Substitutions in a nanobody directed at NAD(P) transhydrogenase subunit beta

The target is NAD(P) transhydrogenase subunit beta, possibly a single domain of it.

Target sequence: MLIKIDETLAKQVCDELHIDETDEELATVTALLNGSQAIIDDSIELAIYPDIVDNPLYTRAIITLCQSLYYDRNLATGQPKAVILMVDHLNSICLAKEADTDGSK

Starting nanobody sequence: QVQLVESGGGLVQPGGSLRLSCAASGFDFVLSIMTWVRQAPGKGPEWIAVIFGLGLQMRTDSTKGRFTISRDNAKNTLYLQMTSLKPEDTALYYCAKIKAYRREIVYRGPGTQVTVSS

Predicted structure:
Amino acid sequence: MLIKIDETLAKQVCDELHIDETDEELATVTALLNGSQAIIDDSIELAIYPDIVDNPLYTRAIITLCQSLYYDRNLATGQPKAVILMVDHLNSICLAKEADTDGSK
Amino acid sequence: QVQLVESGGGLVQPGGSLRLSCAASGFDFVLSIMTWVRQAPGKGPEWIAVIFGLGLQMRTDSTKGRFTISRDNAKNTLYLQMTSLKPEDTALYYCAKIKAYRREIVYRGPGTQVTVSS
Repeated sequence: MLIKIDETLAKQVCDELHIDETDEELATVTALLNGSQAIIDDSIELAIYPDIVDNPLYTRAIITLCQSLYYDRNLATGQPKAVILMVDHLNSICLAKEADTDGSK
Repeated sequence: QVQLVESGGGLVQPGGSLRLSCAASGFDFVLSIMTWVRQAPGKGPEWIAVIFGLGLQMRTDSTKGRFTISRDNAKNTLYLQMTSLKPEDTALYYCAKIKAYRREIVYRGPGTQVTVSS
């Protein structure tokens, strides 16, 4: 099951960025979280391996991408290396499972 | 608008080398698992190598270390360095974004022809 982008998560992002939790900032962060979730979900295999959402790196990738977009809407410095690492790790788990099932015969 | 455009193919003699390039746009390249696949006429596709965003890779044994996959994330470009080419390497080579599950192709390019002949 996909994580819920909610006010609790938006407040967490604001706290980590040390920004005020005004209605305007919460709305901005919520929109960035939804966009970040769409990007991360497109990069991993949620439908096939739903347990990925239980890996703490899934939520952290979404938060980290959101925080980068908050100050850099165009990602002019590129995708954060930490986000790439987290996505690679999540995908490596899926590939490792495929290798195990291919060897069943 | 997604694009994958391969280049660098051509006619080369046995024992020669080629470097293929694949320019990517319209999707988040650095978060994507990328691959090179080749297909000779009348044969099924053959996976060569898979590379993750930060460069971790998995290769088949069929090329016996003669081919090296790499990526330049700053240029959104995938590479295949081929050495010690043999006539059996003659094929259409294309790059693709894949899913981890069953290496399903999400996007692919039109390919670049590599012909190894005397």

All structures and binding outcomes described here are computed by a model, and none has been measured.

Mutant 1. R103W is made in the starting nanobody, which serves as the first reference, and replaces a CDR3 arginine that rests against target L95. The substitution is predicted to weaken binding and is not kept. The mutant cannot be placed reliably on the target, so there are no new contacts to explain the result.

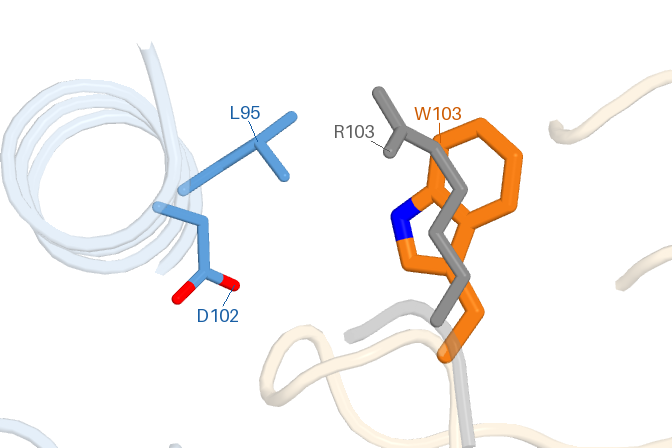
R103W is shown near target L95 and D102, with the old side chain in gray, the new one in orange and target residues in blue. Each close-up shows one of several predicted models, with close polar atoms joined by dashes; the text follows the consensus of the predictions, so the two can differ.

Mutant 2. V30S changes a CDR1 valine that lies against target Q79 and I84. The predicted effect is positive, and this mutant becomes the reference. S30 still touches I84 but no longer reaches Q79. The contacts alone do not explain the gain, though a small hydroxyl side chain may suit a partly exposed position better than a branched hydrophobic one.

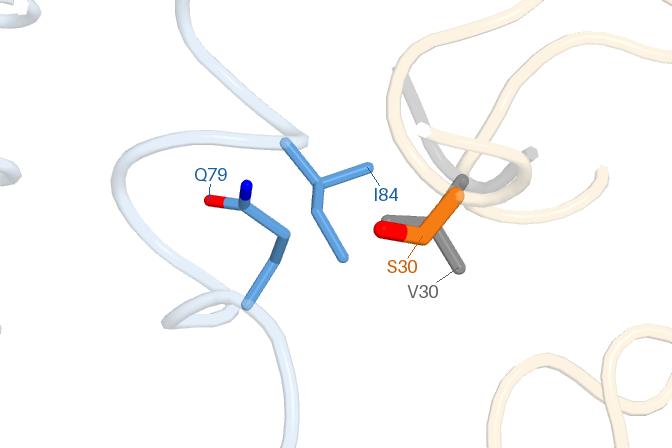
V30S is shown beside target Q79 and I84.

Mutant 3. K99R + Y101L alters CDR3, where K99 contacts target E45 and Y101 lies against target I48 and E98. Predicted binding is weaker, so the reference stands. R99 adds a salt bridge to E45, L101 keeps the tyrosine's partners, and binder R102 comes to rest on E98. These contacts show no obvious defect. Leucine may cover the surface less well than an aromatic ring, but this mutant cannot separate the two substitutions.

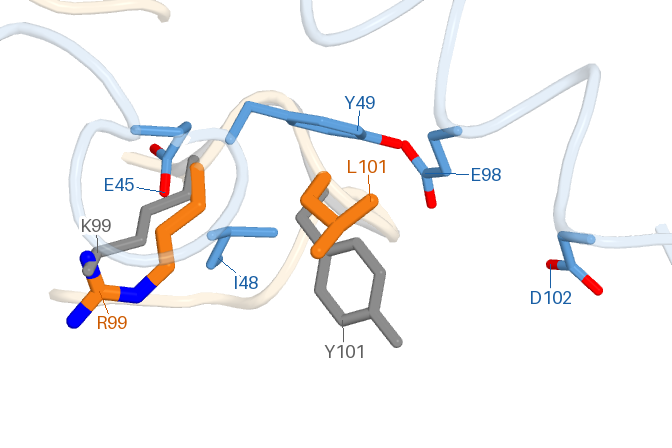
K99R + Y101L is shown with target E45, I48, Y49, E98 and D102.

Mutant 4. L54G + K97R combines changes in CDR2 and CDR3. L54 touches target I84 and L85 and forms a backbone hydrogen bond to target D88, while K97 only grazes target D42. The pair is expected to enhance affinity, and both substitutions are carried forward. G54 gives up the hydrophobic contacts but retains the bond to D88. R97 forms a salt bridge with D42 and a hydrogen bond to its backbone, and binder Y101 gains a backbone hydrogen bond to target E45. Arginine's longer reach and broad guanidinium group plausibly suit this acidic site, although glycine could also help by relaxing the CDR2 turn, and neither is tested alone.

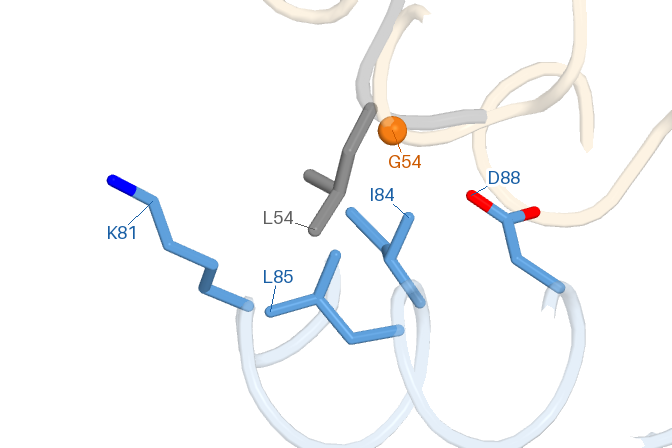
L54G is shown with target K81, I84, L85 and D88.

Mutant 5. A100S adds a hydroxyl to a CDR3 alanine that sits against target E45 and L95 and makes a backbone hydrogen bond to E45. The substitution is predicted to be harmful and is dropped. S100 hydrogen-bonds to target E98 in place of the alanine's contacts, and binder Y101 also loses its backbone bond to E45. The polar group probably favors a different seating of the loop, at the expense of its hold on E45.

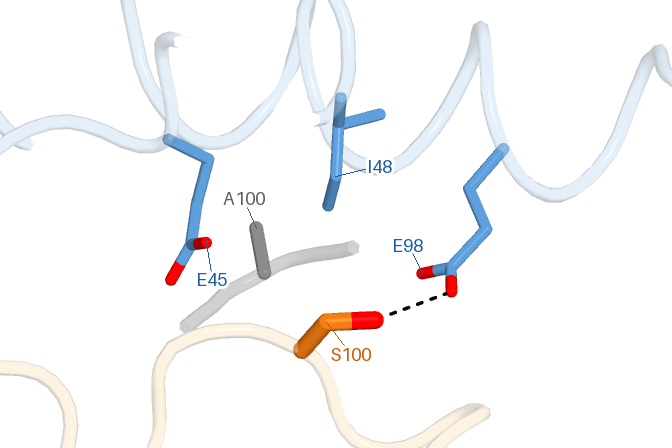
A100S is shown with target E45, I48 and E98, the previous binder being superimposed on the new pose.

Mutant 6. A100L puts a larger, nonpolar side chain on the same residue, whose target partners in the reference are E45 and L95. It is predicted to strengthen binding and joins the reference. L100 preserves both contacts and the backbone bond to E45, and binder Y101 now also touches target A47. Elsewhere, binder F52 loses contact with L95, and binder R102 loses a backbone hydrogen bond to target E98. Taken with the serine result, this suggests a site that favors hydrophobic bulk, with leucine filling the space beside L95 more fully than alanine.

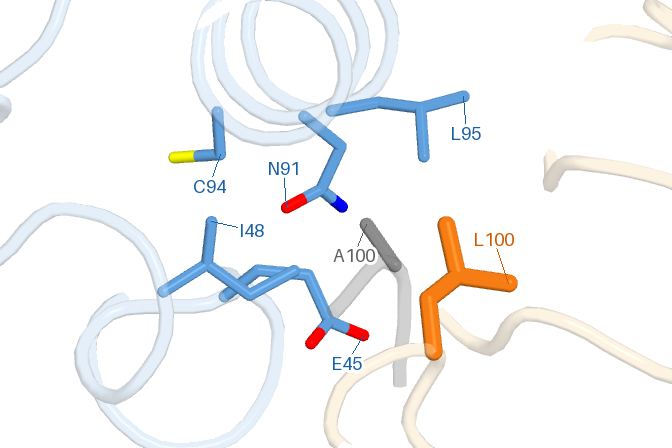
A100L is shown among target E45, I48, N91, C94 and L95.

Mutant 7. I33R introduces a charge in CDR1, where the isoleucine leans on target N91. The predicted effect is negative, and I33 stays. R33 reaches target E45, forming a salt bridge, and hydrogen-bonds to the backbone of target S43. Binder K99 meanwhile loses its contact with E45 and its bond to the backbone of target I44, and binder F52 replaces binder M58 against target L95. The long arginine appears to compete with K99 for the same stretch of target, so its new interactions come at the cost of existing ones.

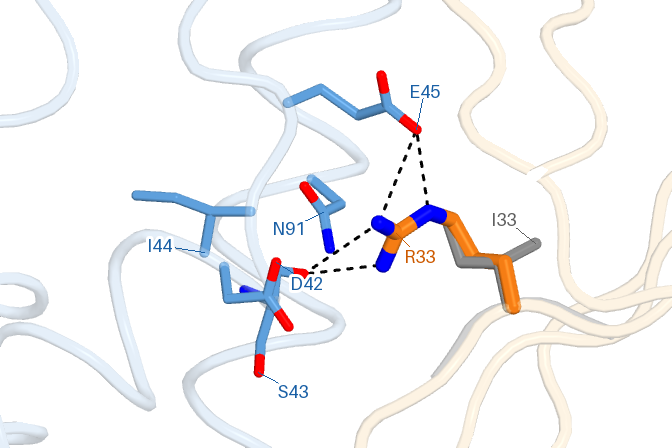
I33R is shown with target D42, S43, I44, E45 and N91.

Mutant 8. K99R is now made alone. In the reference, the lysine hydrogen-bonds to the backbone of target D42 and I44 and lies along target E45. The substitution is predicted to be harmless, leaving binding about the same, and the reference keeps its lysine. R99 retains the bond to the D42 backbone and exchanges the I44 and E45 contacts for a salt bridge with D42. The trade seems roughly even, which points to Y101L as the likelier liability in mutant 3, although the background there is different.

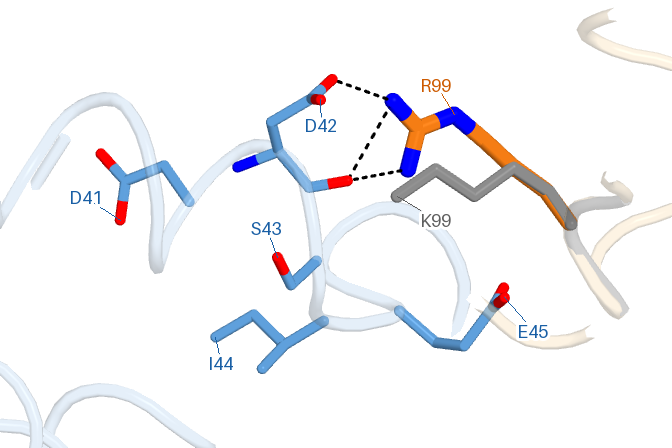
K99R is shown alongside target residues D41 to E45.

Mutant 9. Y101I replaces the CDR3 tyrosine that covers target A47 and I48 and makes a backbone hydrogen bond to target E45. The change is expected to reduce affinity and is not adopted. I101 still touches A47 and I48, but the bond to E45 is gone. A smaller aliphatic side chain may support the loop less well than the flat ring, so hydrophobicity alone seems insufficient here.

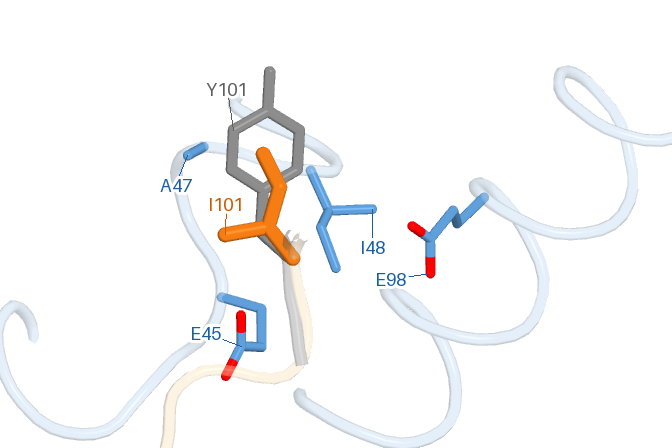
Y101I is shown with target E45, A47, I48 and E98.

Mutant 10. G53V + K99N changes a CDR2 glycine that makes a backbone hydrogen bond to target D88, together with the CDR3 lysine that engages target D42, I44 and E45. Predicted binding is much weaker, and neither substitution is retained. No dependable model of the complex emerges, so any explanation is tentative. Valine may crowd the close approach to D88, and asparagine lacks the reach and charge that lysine and arginine share. Either or both could be responsible.

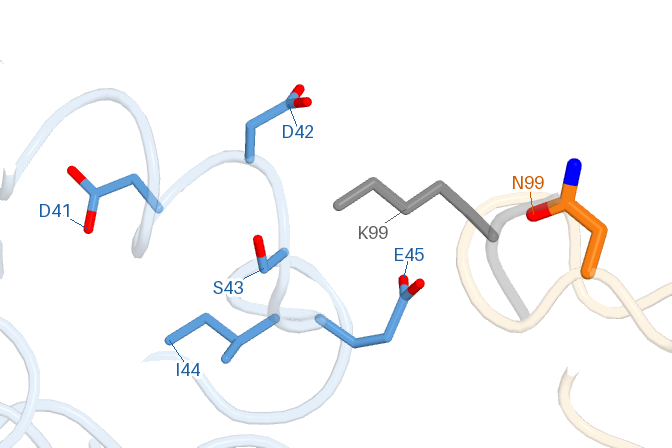
K99N is shown alongside target residues D41 to E45.

Mutant 11. D28S + R102G removes two charged side chains. D28 in CDR1 hydrogen-bonds to target Q79, and R102 in CDR3 has only a glancing contact with target E98. The combination is predicted to weaken binding, leaving the reference unchanged. S28 merely brushes target I39 and Q79, and G102 makes no lasting contact. The lost bond to Q79 is a plausible cause, but so are a more flexible CDR3 and the removal of a positive charge near an acidic surface.

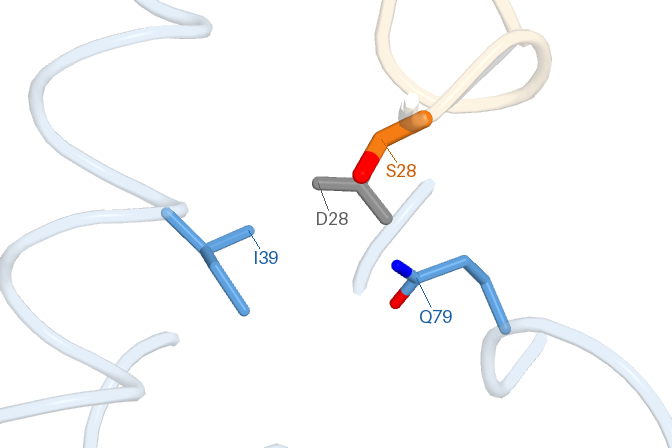
D28S is shown with target I39 and Q79.

Mutant 12. L31V + F52D alters two residues that face a target helix. L31 in CDR1 nestles among target Q79, V83, I84 and V87, and F52 in CDR2 lies over target D88 and N91. The predicted effect is strongly negative, and the pair is discarded. The mutant's position on the target is too uncertain for contacts to be assigned. Aspartate would bring a negative charge close to D88, and valine may fall short of the hydrophobic patch, but their shares of the loss are unknown.

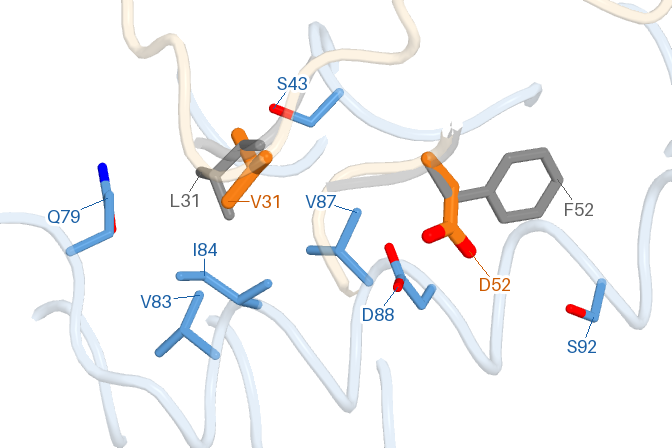
L31V + F52D is overlaid on the reference pose, with target S43, Q79, V83, I84, V87, D88 and S92 drawn.

Mutant 13. Y101L, this time alone, replaces the tyrosine that contacts target A47 and I48 and has a backbone bond to target E45. It is predicted to be harmful, so the tyrosine remains. Of these contacts, L101 keeps only the one with I48. The result agrees with mutants 3 and 9 and suggests that the broad aromatic side chain fits this surface better than either leucine or isoleucine.

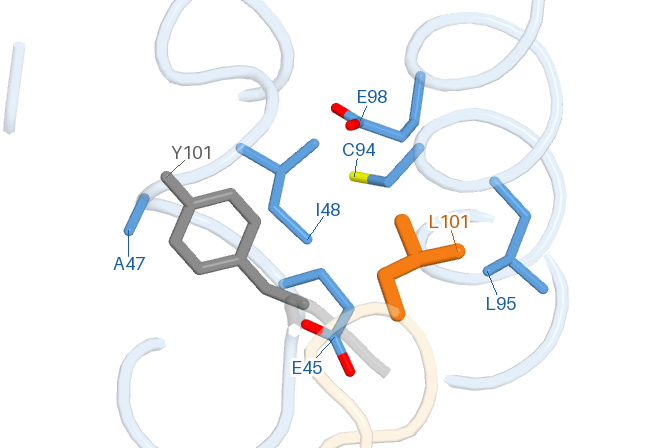
Y101L is shown with target E45, A47, I48, C94, L95 and E98.

Mutant 14. I33Y + R97F places aromatic rings in CDR1 and CDR3. I33 touches target N91, and R97 holds target D42 through a salt bridge and a hydrogen bond to its backbone. The pair is expected to reduce affinity sharply and is not carried forward. Y33 stays against N91 and hydrogen-bonds to it, to target D88 and to the backbone of target V87, whereas F97 has no stable partner. Binder L31, F52 and K99 lose their contacts with target V83, N91 and I44, respectively. The new hydrogen bonds probably cannot offset the loss of the D42 anchor, crowding by the tyrosine, or both.

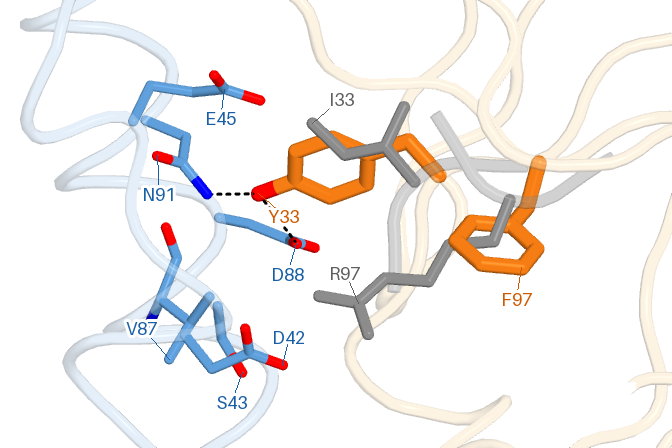
I33Y + R97F is shown with target D42, S43, E45, V87, D88 and N91.

Mutant 15. F52N exchanges the CDR2 ring that lies over target D88 and N91 for a small amide. This single substitution is predicted to weaken binding greatly, and F52 is kept. N52 touches D88 but not N91, and binder M58 parts from target L95. The phenylalanine likely supplies a wide packing surface against the helix and helps position the rest of CDR2. Because even an uncharged replacement is costly, loss of the ring may also account for much of the result in mutant 12.

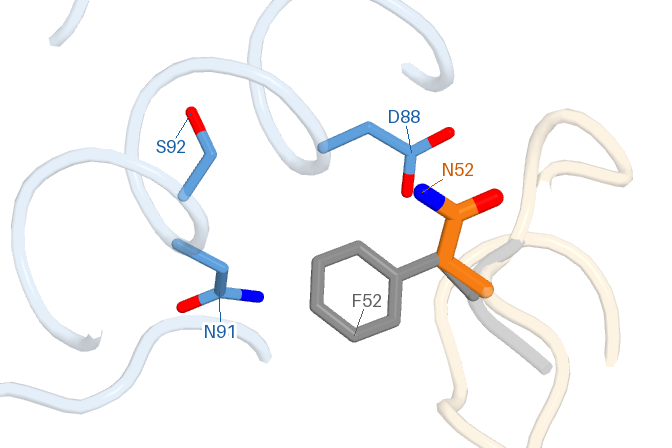
F52N is shown with target D88, N91 and S92.

Mutant 16. I33S + F52H makes two hydrophobic positions more polar. Both original residues contact target N91, and F52 also contacts target D88. Predicted binding is far weaker, and the reference is retained. No reliable binding arrangement is obtained, so contacts cannot explain the outcome. Loss of nonpolar packing around N91 would be consistent with the other mutants at these positions, though neither substitution can be singled out.

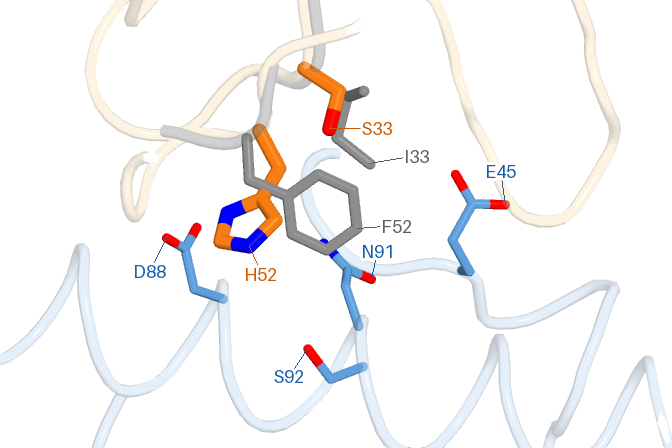
I33S + F52H is overlaid on the reference pose, with target E45, D88, N91 and S92 drawn.

The highest-ranked design in the series is mutant 6, which carries V30S + L54G + K97R + A100L. Its predicted binding is much stronger than that of the starting nanobody, and its interface is modelled with confidence.

Final nanobody sequence: QVQLVESGGGLVQPGGSLRLSCAASGFDFSLSIMTWVRQAPGKGPEWIAVIFGGGLQMRTDSTKGRFTISRDNAKNTLYLQMTSLKPEDTALYYCARIKLYRREIVYRGPGTQVTVSS

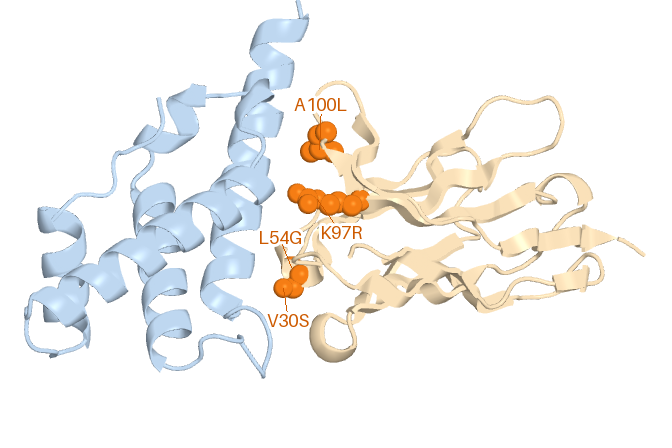
The whole final complex is shown with the target in pale blue, the binder in pale orange and the side chains that differ from the start as orange spheres.

The predictions favor a binder that engages two regions of this target in different ways. Along the target's helical face from V83 to L95, they favor nonpolar packing, with binder L31 on V83, I84 and V87, binder I33 on N91, the ring of binder F52 over D88 and N91, and binder M58 on L95. Of these, F52 has the strongest support from a single substitution, while M58 is never varied. Small binder residues complete this side: serine is preferred to valine at position 30, and glycines at 53 and 54 make backbone hydrogen bonds to target D88. Binder D28 adds a hydrogen bond to target Q79 in the adjoining loop.

At the target's acidic stretch from D42 to I48, the predictions favor long, positively charged side chains in CDR3, with arginine at binder position 97 and either lysine or arginine at 99. Next to them, they favor leucine at 100, against target L95, and tyrosine at 101, over target A47 and I48, both making backbone hydrogen bonds to target E45.

The predictions argue against a smaller polar residue at binder position 52, arginine at 33, serine at 100, leucine or isoleucine at 101, and tryptophan at 103. Evidence against the other losing substitutions comes only from pairs. More generally, an added salt bridge or hydrogen bond is not predicted to help here when it displaces existing packing or the backbone hydrogen bonds that seat CDR3.